The starting design is an 83-residue minibinder that rests its first and third helices against a bacterial DUF1285 domain-containing protein. All structures, and the effect of every replacement, are inferred from computational predictions rather than measured.

Target sequence: MEQTRNKQDIPPCEISIDKEGRWFHKGAEIVRRDLIQLFYAHMKRDRQGRYLLYWQEKPCFVEVEDTAFVVKGIDEKDGAFFLHLSDDSTEGLAPETLSVGPDNVPYCRVKNGQFPARFTRAAYYQLAGHIEEEEGRGFFLRMGSKKYLIPLLCKKNRS

Starting design: GPRRRQREIRRQHQELIDELQIVLAAGDYYIPDNPEYQRLLRELRRRVREAQRVEEPTEEQLDEARRRLNEAMDPIIELLASQ

Here is the predicted structure of the unmutated complex.
């Protein structure tokens, strides 16, 4: 049987990520982009949904206020949206993963569905121009010739 | 004016130092058992201390500090990326 460390044995990294995707070590903001990109590249989530940084099988946990990855902006190209993420990468939006949480903040999933991502206000503004309300049917993202229902998620309904 | 420019140079110099002090404070968490990593971290620490001794940097001294500190950081990032 594979025996992993329980959560009481995983030390803190002393790193936190706020809801805007800013990184801190013991309250001091980390601003070097090469270091932040490197940390994201070593990030995993465990079975309990915790955010861990791994170096040679030595995990430590990161405190994350909302989501570790944040959508900082989008571009539209050829009927698709491309996300500019807080790790300075770009990837296509999987529109079926888009949702709106409490306080009208959009979320999606990134990195092949491994991580949730919160939209910044600026990225939401860019997306909003492509959102249509149909009375009695809800909100839809128009993406090329297709429309995708955007479900509303409530914090109390999260499991 | 010239006094505003000197204040900006001091600010940028201190920011450069503060950024790298965060790396130094956290360094042993990442790969503490790697002797090459520890050697590179010691060299970075030495260069941060050298930069800290310059209290009123000129623009040329700021540029040189930035170059020397990035030169010490580049192999650290490369080593960490290879792990």
């Amino acid at each position: 049987m594979e025996q992993t460390r329980n959560k009481q044995d995983i030390p803190p990294c002393e790193i936190s990520i706020d809801k805007e995707g800013r990184w801190f070590h013991k309250g001091a903001e980390i601003v070097r982009r090469d270091l932040i990109q490197l940390f994201y590249a070593h990030m995993k989530r465990d079975r309990q949904g915790r955010y861990l940084l791994y170096w040679q099988e030595k995990p430590c946990f990161v405190e994350v206020e909302d989501t570790a990855f944040v959508v900082k902006g989008i571009d539209e190209k050829d009927g698709a949206f491309f996300l500019h993420l807080s790790d300075d990468s770009t990837e296509g939006l999987a529109p079926e993963t888009l949702s709106v949480g409490p306080d009208n903040v959009p979320y999606c999933r990134v990195k092949n569905g491994q991580f949730p991502a919160r939209f910044t206000r600026a990225a939401y503004y860019q997306l909003a121009g492509h959102i249509e309300e149909e009375e009695g049917r809800g909100f839809f993202l128009r993406m090329g010739s297709k429309k995708y229902l955007i479900p509303l998620l409530c914090k109390k309904n999260r499991s | 004016g010239p006094r505003r420019r000197q204040r900006e140079i001091r600010r940028q110099h201190q920011e450069l130092i503060d950024e790298l002090q965060i790396v130094l404070a956290a360094g042993d968490y990442y790969i503490p058992d790697n002797p090459e990593y520890q050697r590179l971290l010691r060299e970075l620490r030495r260069r941060v201390r050298e930069a800290q001794r310059v209290e009123e940097p000129t623009e040329e001294q700021l540029d040189e500090a930035r170059r020397r500190l990035n030169e010490a950081m580049d192999p650290i990032i490369e080593l960490l990326a290879s792990q």

From the binder's first helix, Glu19 lies against target Val31, Ile22 and Ala26 meet target His25, and Tyr30 rests on target Phe39 and Trp55. In the following loop, Ile31 touches target Gln56 and Asp33 forms a salt bridge with target Lys58. From the third helix, Asn70 and Met73 engage target Arg32, Ile77 meets target Asp34, and Leu80 sits against target Leu38 and Trp55. The binder's terminal Gln83 hydrogen-bonds to target Gln56.

## Candidate 1: position 81

Changing binder alanine 81 to glutamate gives a candidate that underperforms the starting design in silico. Ala81, in the third helix, only grazes target Leu38, and with glutamate the binder cannot be placed reliably. A larger, charged side chain may be unwelcome beside that leucine.

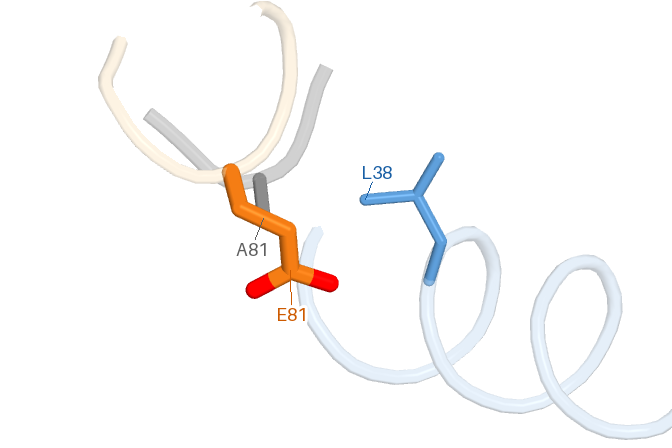
Binder alanine 81 to glutamate beside target Leu38, with the old side chain gray, the new one orange and target residues blue. Here and below, any dashes link polar atoms that lie close in one sampled model; the description keeps to bonds found in a majority of the models.

## Candidate 2: position 81

With alanine 81 to valine, the binder also underperforms the start in silico. No dependable pose emerges. Since a nonpolar and a charged replacement both fare worse, limited room near target Leu38 is a likelier explanation than charge alone. Ala81 stays.

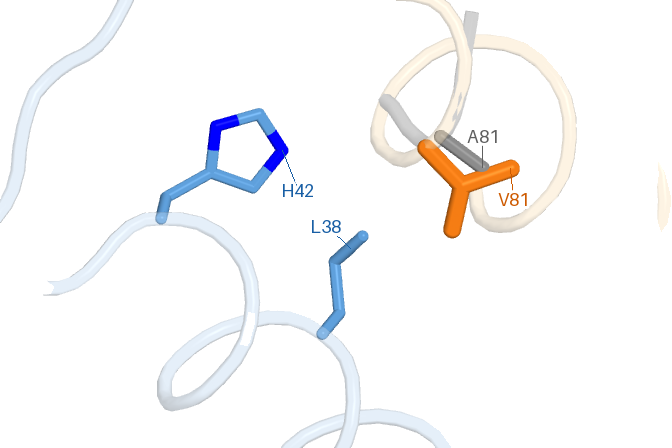
Alanine 81 to valine, overlaid on the earlier pose, with target Leu38 and His42.

## Candidate 3: position 30

The replacement of tyrosine 30 to phenylalanine, in the binder's first helix, outperforms the start in silico by a wide margin. Both rings lie against target Phe39 and Trp55, so the contacts alone do not explain the gain. Removing the hydroxyl plausibly spares a polar group from burial among hydrophobic side chains. This becomes the best design so far, and Phe30 is carried forward.

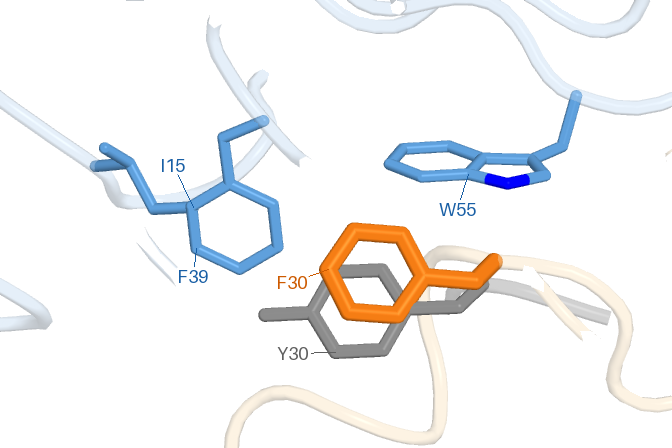
Tyrosine 30 to phenylalanine, with target Ile15, Phe39 and Trp55.

## Candidate 4: positions 77 and 81

Two third-helix replacements, isoleucine 77 to arginine and alanine 81 to glycine, together greatly underperform the best design so far in silico. Beforehand, Ile77 rests on target Asp34 and Leu35, while Ala81 brushes target Leu38 and His42. Afterwards the binder's placement is uncertain. Arginine may spoil the nonpolar contact and glycine may loosen the helix, but their effects cannot be separated.

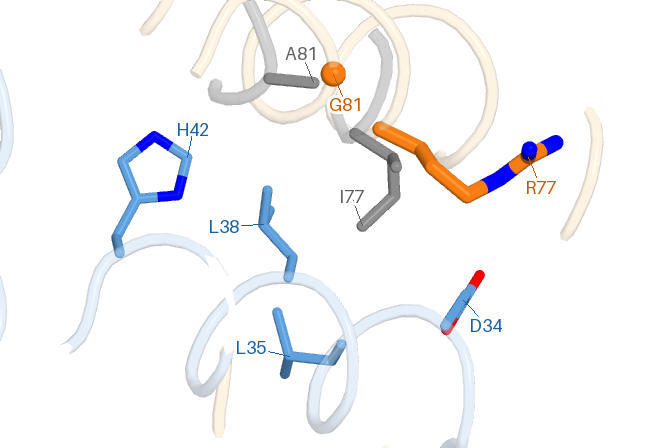
Isoleucine 77 to arginine and alanine 81 to glycine, overlaid on the earlier pose, with target Asp34, Leu35, Leu38 and His42.

## Candidate 5: positions 26 and 31

Combining alanine 26 to histidine with isoleucine 31 to histidine leaves the binder about level in silico with the best design so far. Position 26 trades its contact with target His25 for packing and a hydrogen bond to the backbone of target Cys13. In the loop, Ile31 lies on target Trp55 and Gln56, whereas His31 only skims Gln56. Binder Ile22 gains contacts and binder Gln83 loses its hydrogen bond. The gains and losses may cancel, and neither histidine is kept.

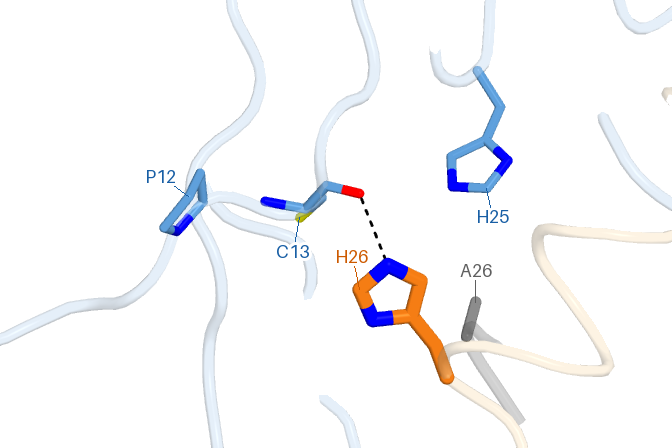
Alanine 26 to histidine, with the old binder overlaid on the new pose, beside target Pro12, Cys13 and His25.

## Candidate 6: positions 19 and 80

A binder carrying glutamate 19 to leucine and leucine 80 to histidine heavily underperforms the best design so far in silico. Glu19 ordinarily meets target Val31 and Arg32, and Leu80 nestles against target Leu38 and Trp55, with a backbone hydrogen bond to the latter. The candidate has no trustworthy pose. A polar histidine may suit that hydrophobic patch poorly, although either replacement could be responsible.

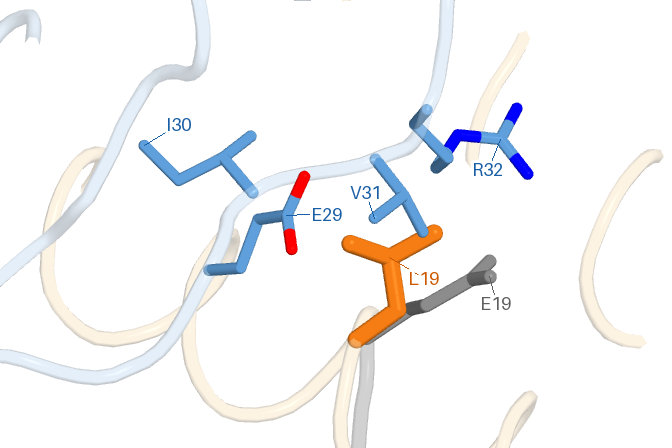
Glutamate 19 to leucine, overlaid on the earlier pose, with target Glu29, Ile30, Val31 and Arg32.

## Candidate 7: positions 70 and 77

When asparagine 70 to glutamine accompanies isoleucine 77 to arginine, the binder underperforms the best design so far in silico by a large margin. Asn70 supplies a hydrogen bond to target Arg32 that a longer amide might misalign, but the new complex is too uncertain to tell. Arg77, replacing the isoleucine on target Asp34 and Leu35, is shared with candidate 4, which makes it suspect without isolating it.

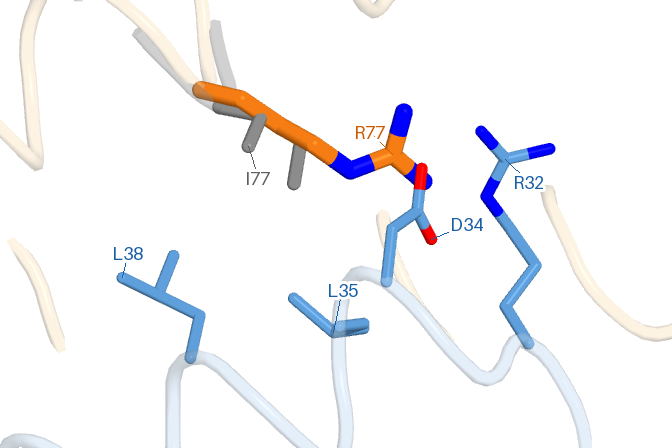
Isoleucine 77 to arginine, overlaid on the earlier pose, with target Arg32, Asp34, Leu35 and Leu38.

## Candidate 8: position 73

In the binder's third helix, methionine 73 to isoleucine strongly outperforms the best design so far in silico. Met73 leans on target Arg32, which the shorter isoleucine hardly reaches. Elsewhere, binder Asp18 gains target Ala28, and binder Ile22 gains target Ile15 and Leu35. Binder Glu19, Phe30 and Ile31 lose contact with target Val31, Phe39 and Gln56, respectively. The benefit may therefore be indirect, with a more compact side chain letting the first helix settle better. Ile73 is carried forward.

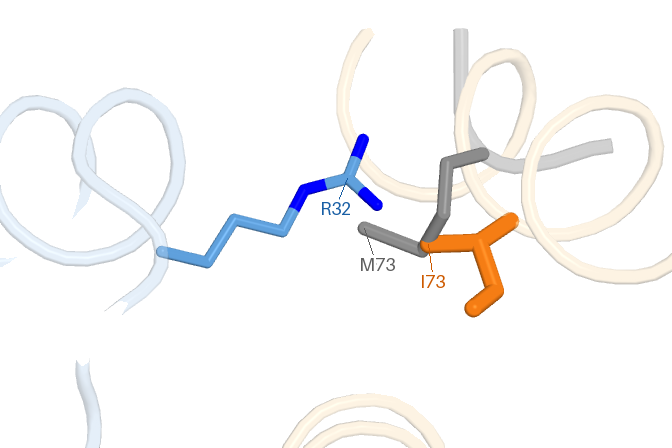
Methionine 73 to isoleucine beside target Arg32.

## Candidate 9: position 22

Switching binder isoleucine 22 to glutamine makes the candidate underperform the best design so far sharply in silico. Ile22 fits among target Ile15, His25, Leu35 and Phe39, whereas Gln22 meets only target Ala28. The pose shifts: binder Phe30 and Ile31 regain their earlier partners, but binder Asp18, Ala26 and Tyr29 lose target Ala28, Phe39 and Pro11, respectively. This largely hydrophobic site appears ill suited to a polar amide.

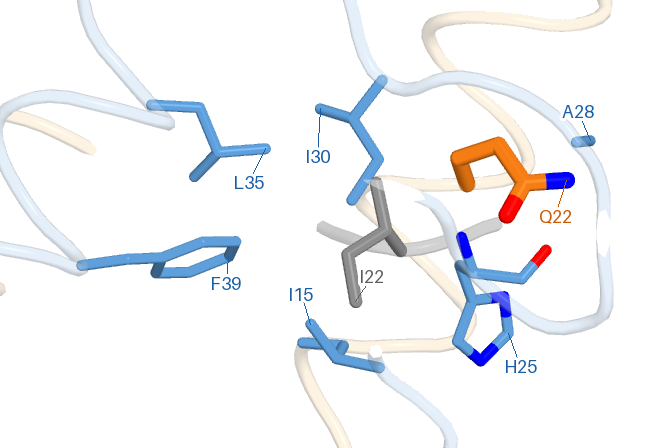
Isoleucine 22 to glutamine, with target Ile15, His25, Ala28, Ile30, Leu35 and Phe39.

## Candidate 10: positions 18 and 29

Paired in the first helix, aspartate 18 to leucine and tyrosine 29 to valine greatly underperform the best design so far in silico. Asp18 touches only target Ala28. Tyr29 spreads across target Pro11, Lys58, Pro59 and Cys60, with backbone-mediated hydrogen bonds to Lys58 and Pro59. No reliable arrangement is predicted for the candidate. Valine lacks tyrosine's reach and hydroxyl, making it the likelier cause, though this remains an inference.

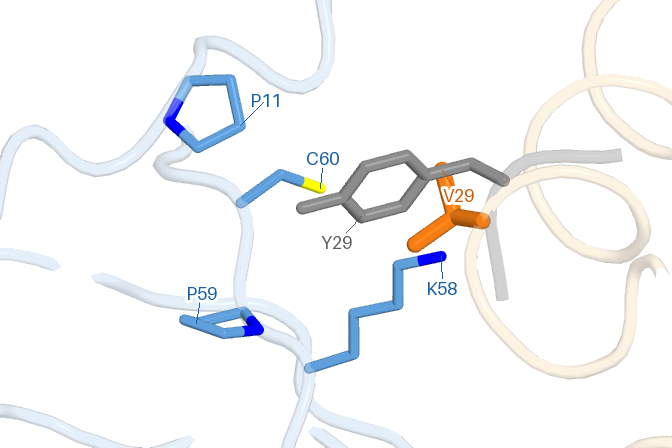
Tyrosine 29 to valine, overlaid on the earlier pose, with target Pro11, Lys58, Pro59 and Cys60.

## Candidate 11: position 19

On its own, binder glutamate 19 to valine severely underperforms the best design so far in silico. Glu19 lies along target Arg32 and hydrogen-bonds to its backbone, while the valine candidate finds no convincing placement. A purely nonpolar side chain cannot make that bond and may leave the target backbone without a partner.

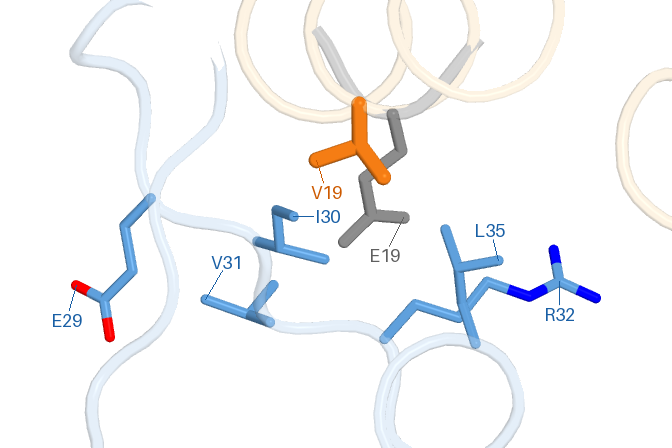
Glutamate 19 to valine, overlaid on the earlier pose, with target Glu29, Ile30, Val31, Arg32 and Leu35.

## Candidate 12: position 77

With isoleucine 77 to aspartate, the binder underperforms the best design so far in silico, and the gap is large. Ile77 at this stage rests on target Arg32 and Leu35, and the pose becomes uncertain without it. Aspartate probably removes useful nonpolar surface while bringing a negative charge near target Asp34.

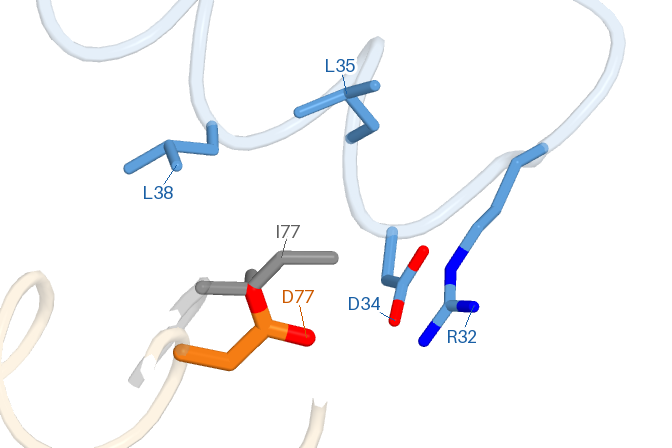
Isoleucine 77 to aspartate, overlaid on the earlier pose, with target Arg32, Asp34, Leu35 and Leu38.

## Candidate 13: positions 19 and 20

Together, binder glutamate 19 to threonine and leucine 20 to alanine outperform the best design so far in silico. Thr19 stays against target Arg32 without glutamate's hydrogen bond, and binder Glu15 gains a contact with target Val31. Position 20 has no steady target contact before or after.

The lost bond is thus dispensable here and may not fully explain the result with valine. Threonine has a similar shape, and its hydroxyl may suit this polar spot better, but Ala20 could also account for the gain. Both replacements are carried forward.

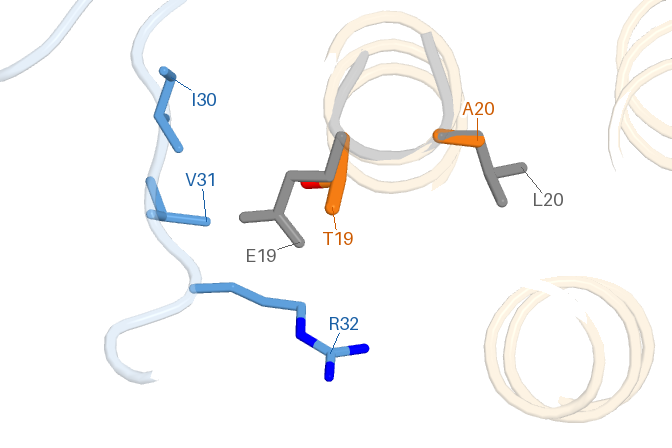
Glutamate 19 to threonine and leucine 20 to alanine, with target Ile30, Val31 and Arg32.

## Candidate 14: positions 29 and 30

The binder with tyrosine 29 to leucine and phenylalanine 30 to valine heavily underperforms the best design so far in silico. Tyr29's broad network dwindles to a faint touch on target Lys58. Phe30 reaches target Leu53, Trp55, Lys58 and Cys60, but Val30 retains only Trp55, and binder Leu80 loses that tryptophan. Smaller aliphatic side chains seem unable to cover the surface spanned by the rings.

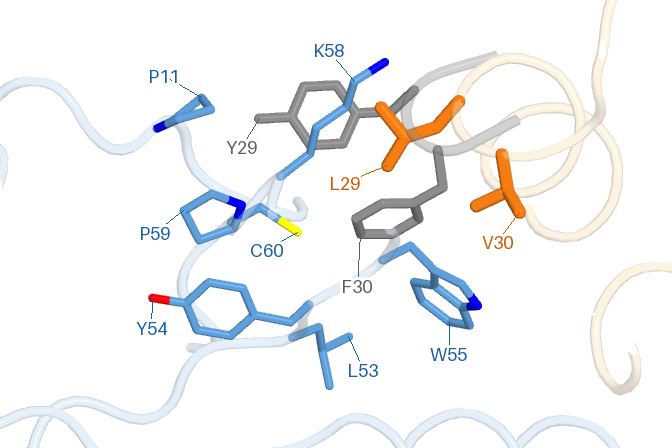
Tyrosine 29 to leucine and phenylalanine 30 to valine, with target residues including Pro11, Leu53, Trp55, Lys58 and Cys60.

## Candidate 15: position 30

Changing only binder phenylalanine 30 to leucine also yields a candidate that greatly underperforms the best design so far in silico. Leu30 keeps target Trp55 but loses target Leu53, Lys58 and Cys60, and binder Tyr29 gives up its backbone hydrogen bond to that lysine. Alongside the tyrosine and valine results, this suggests that the site favors a ring without a polar tip, and that hydrophobicity alone is insufficient.

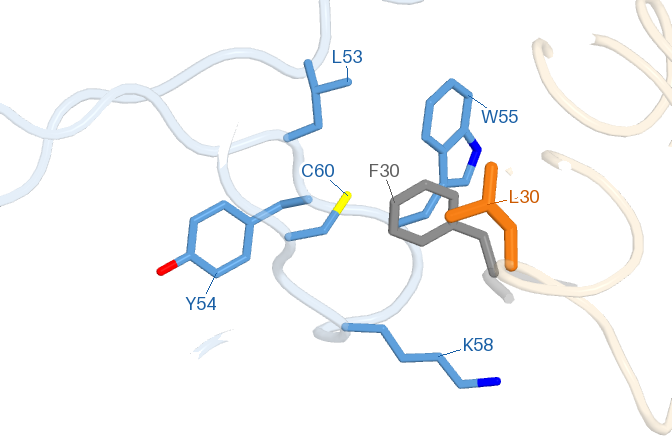
Phenylalanine 30 to leucine, with target Leu53, Tyr54, Trp55, Lys58 and Cys60.

## Candidate 16: position 83

At the binder's C-terminus, glutamine 83 to leucine roughly matches the best design so far in silico. Gln83 rests on target Trp55 and hydrogen-bonds to target Gln56, whereas leucine only brushes these and target His42. The terminal contacts seem to contribute little, perhaps because chain ends tend to be mobile. Gln83 is retained.

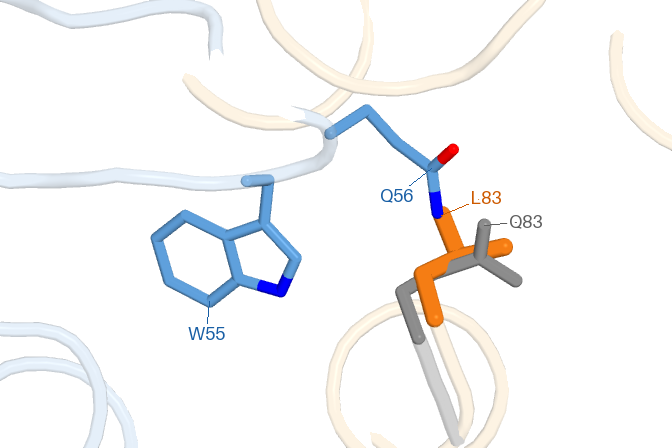
Glutamine 83 to leucine, with target Trp55 and Gln56.

## Candidate 17: positions 22 and 29

In silico, binder isoleucine 22 to histidine plus tyrosine 29 to valine underperforms the best design so far by a wide margin. The complex cannot be modelled with confidence. Histidine puts a polar ring where Ile22 meets target Ile15, Leu35 and Phe39, and valine removes the ring spanning target Pro11 and Pro59. Either could be damaging, consistent with candidates 9 and 10.

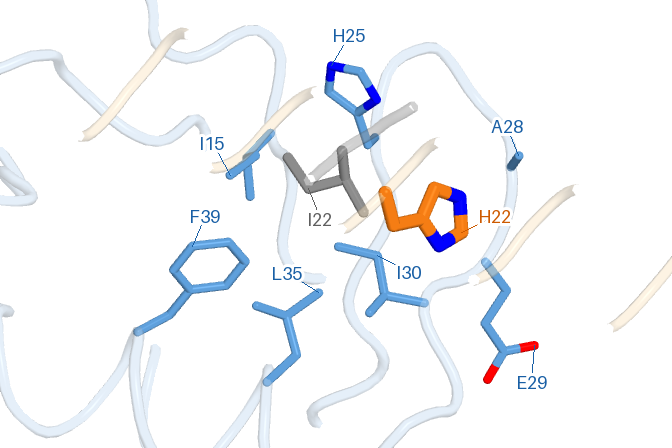
Isoleucine 22 to histidine, with target residues including Ile15, His25, Leu35 and Phe39.

## Candidate 18: positions 23 and 73

Valine 23 to glutamate in the first helix, with isoleucine 73 to threonine in the third, sharply underperforms the best design so far in silico. Val23 sits on target Leu35. Glu23 instead meets target Ile30 and Arg32 and hydrogen-bonds to the backbone of target Val31 and Arg32, while Thr73 turns a slight touch on that arginine into a hydrogen bond.

The pose shifts, drawing binder Ile22 and Ala26 into new contacts with target His25 and costing binder Glu15, Asp18 and Thr19 their packing. The added hydrogen bonds apparently do not compensate for the displacement, and neither replacement is kept.

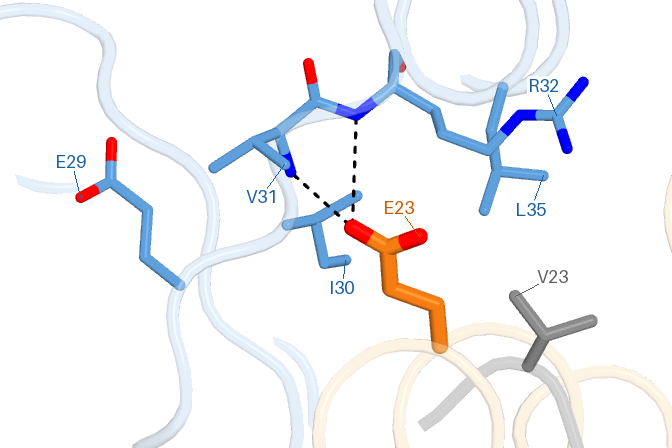
Valine 23 to glutamate, with the old binder overlaid on the new pose, beside target Ile30, Val31, Arg32 and Leu35.

## The resulting design

Candidate 13 is the best overall and far outperforms the start in silico, with a confidently predicted interface. It carries glutamate 19 to threonine, leucine 20 to alanine, tyrosine 30 to phenylalanine and methionine 73 to isoleucine.

Final sequence: GPRRRQREIRRQHQELIDTAQIVLAAGDYFIPDNPEYQRLLRELRRRVREAQRVEEPTEEQLDEARRRLNEAIDPIIELLASQ

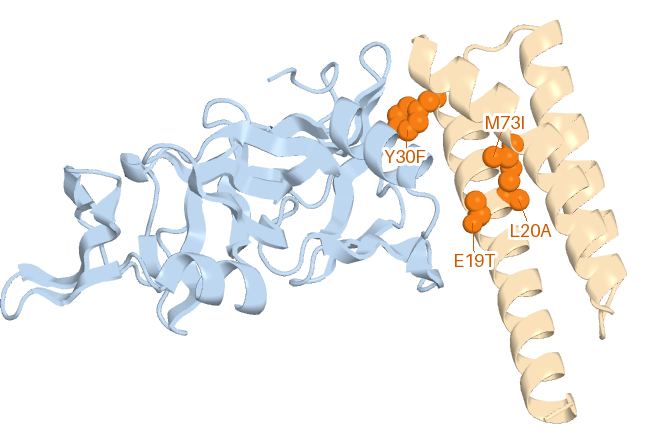
The final complex, with the target pale blue, the binder pale orange and side chains that differ from the start as orange spheres.

Against this target, the predictions favor a first helix with a hydrophobic face and neighbouring aromatic rings. Binder position 30 does best with phenylalanine against target Leu53 and Trp55, well ahead of tyrosine or leucine. Binder Tyr29 covers target Pro11 and Lys58 through Cys60 and appears worth keeping, although it is only ever replaced alongside another residue. Position 22 favors a nonpolar side chain such as isoleucine among target Ile15, Leu35 and Phe39, with binder Val23 adding to the contact with that leucine.

On the binder's third helix, the predictions favor isoleucine at 77 against target Leu35, isoleucine over methionine at 73, and a small alanine at 81. Binder Leu80 covers target Leu38 and Trp55, while binder Asn70 and Asp74 offer target Arg32 a hydrogen bond and a salt bridge, though none of these is tested alone. Near the same arginine, binder Thr19 with Ala20 is preferred, and the binder's terminus tolerates leucine.

The predictions argue against shrinking the aromatic pair, placing polar or charged side chains at binder positions 22 and 77, using valine at 19, or adding hydrogen bonds at the expense of the first helix's fit.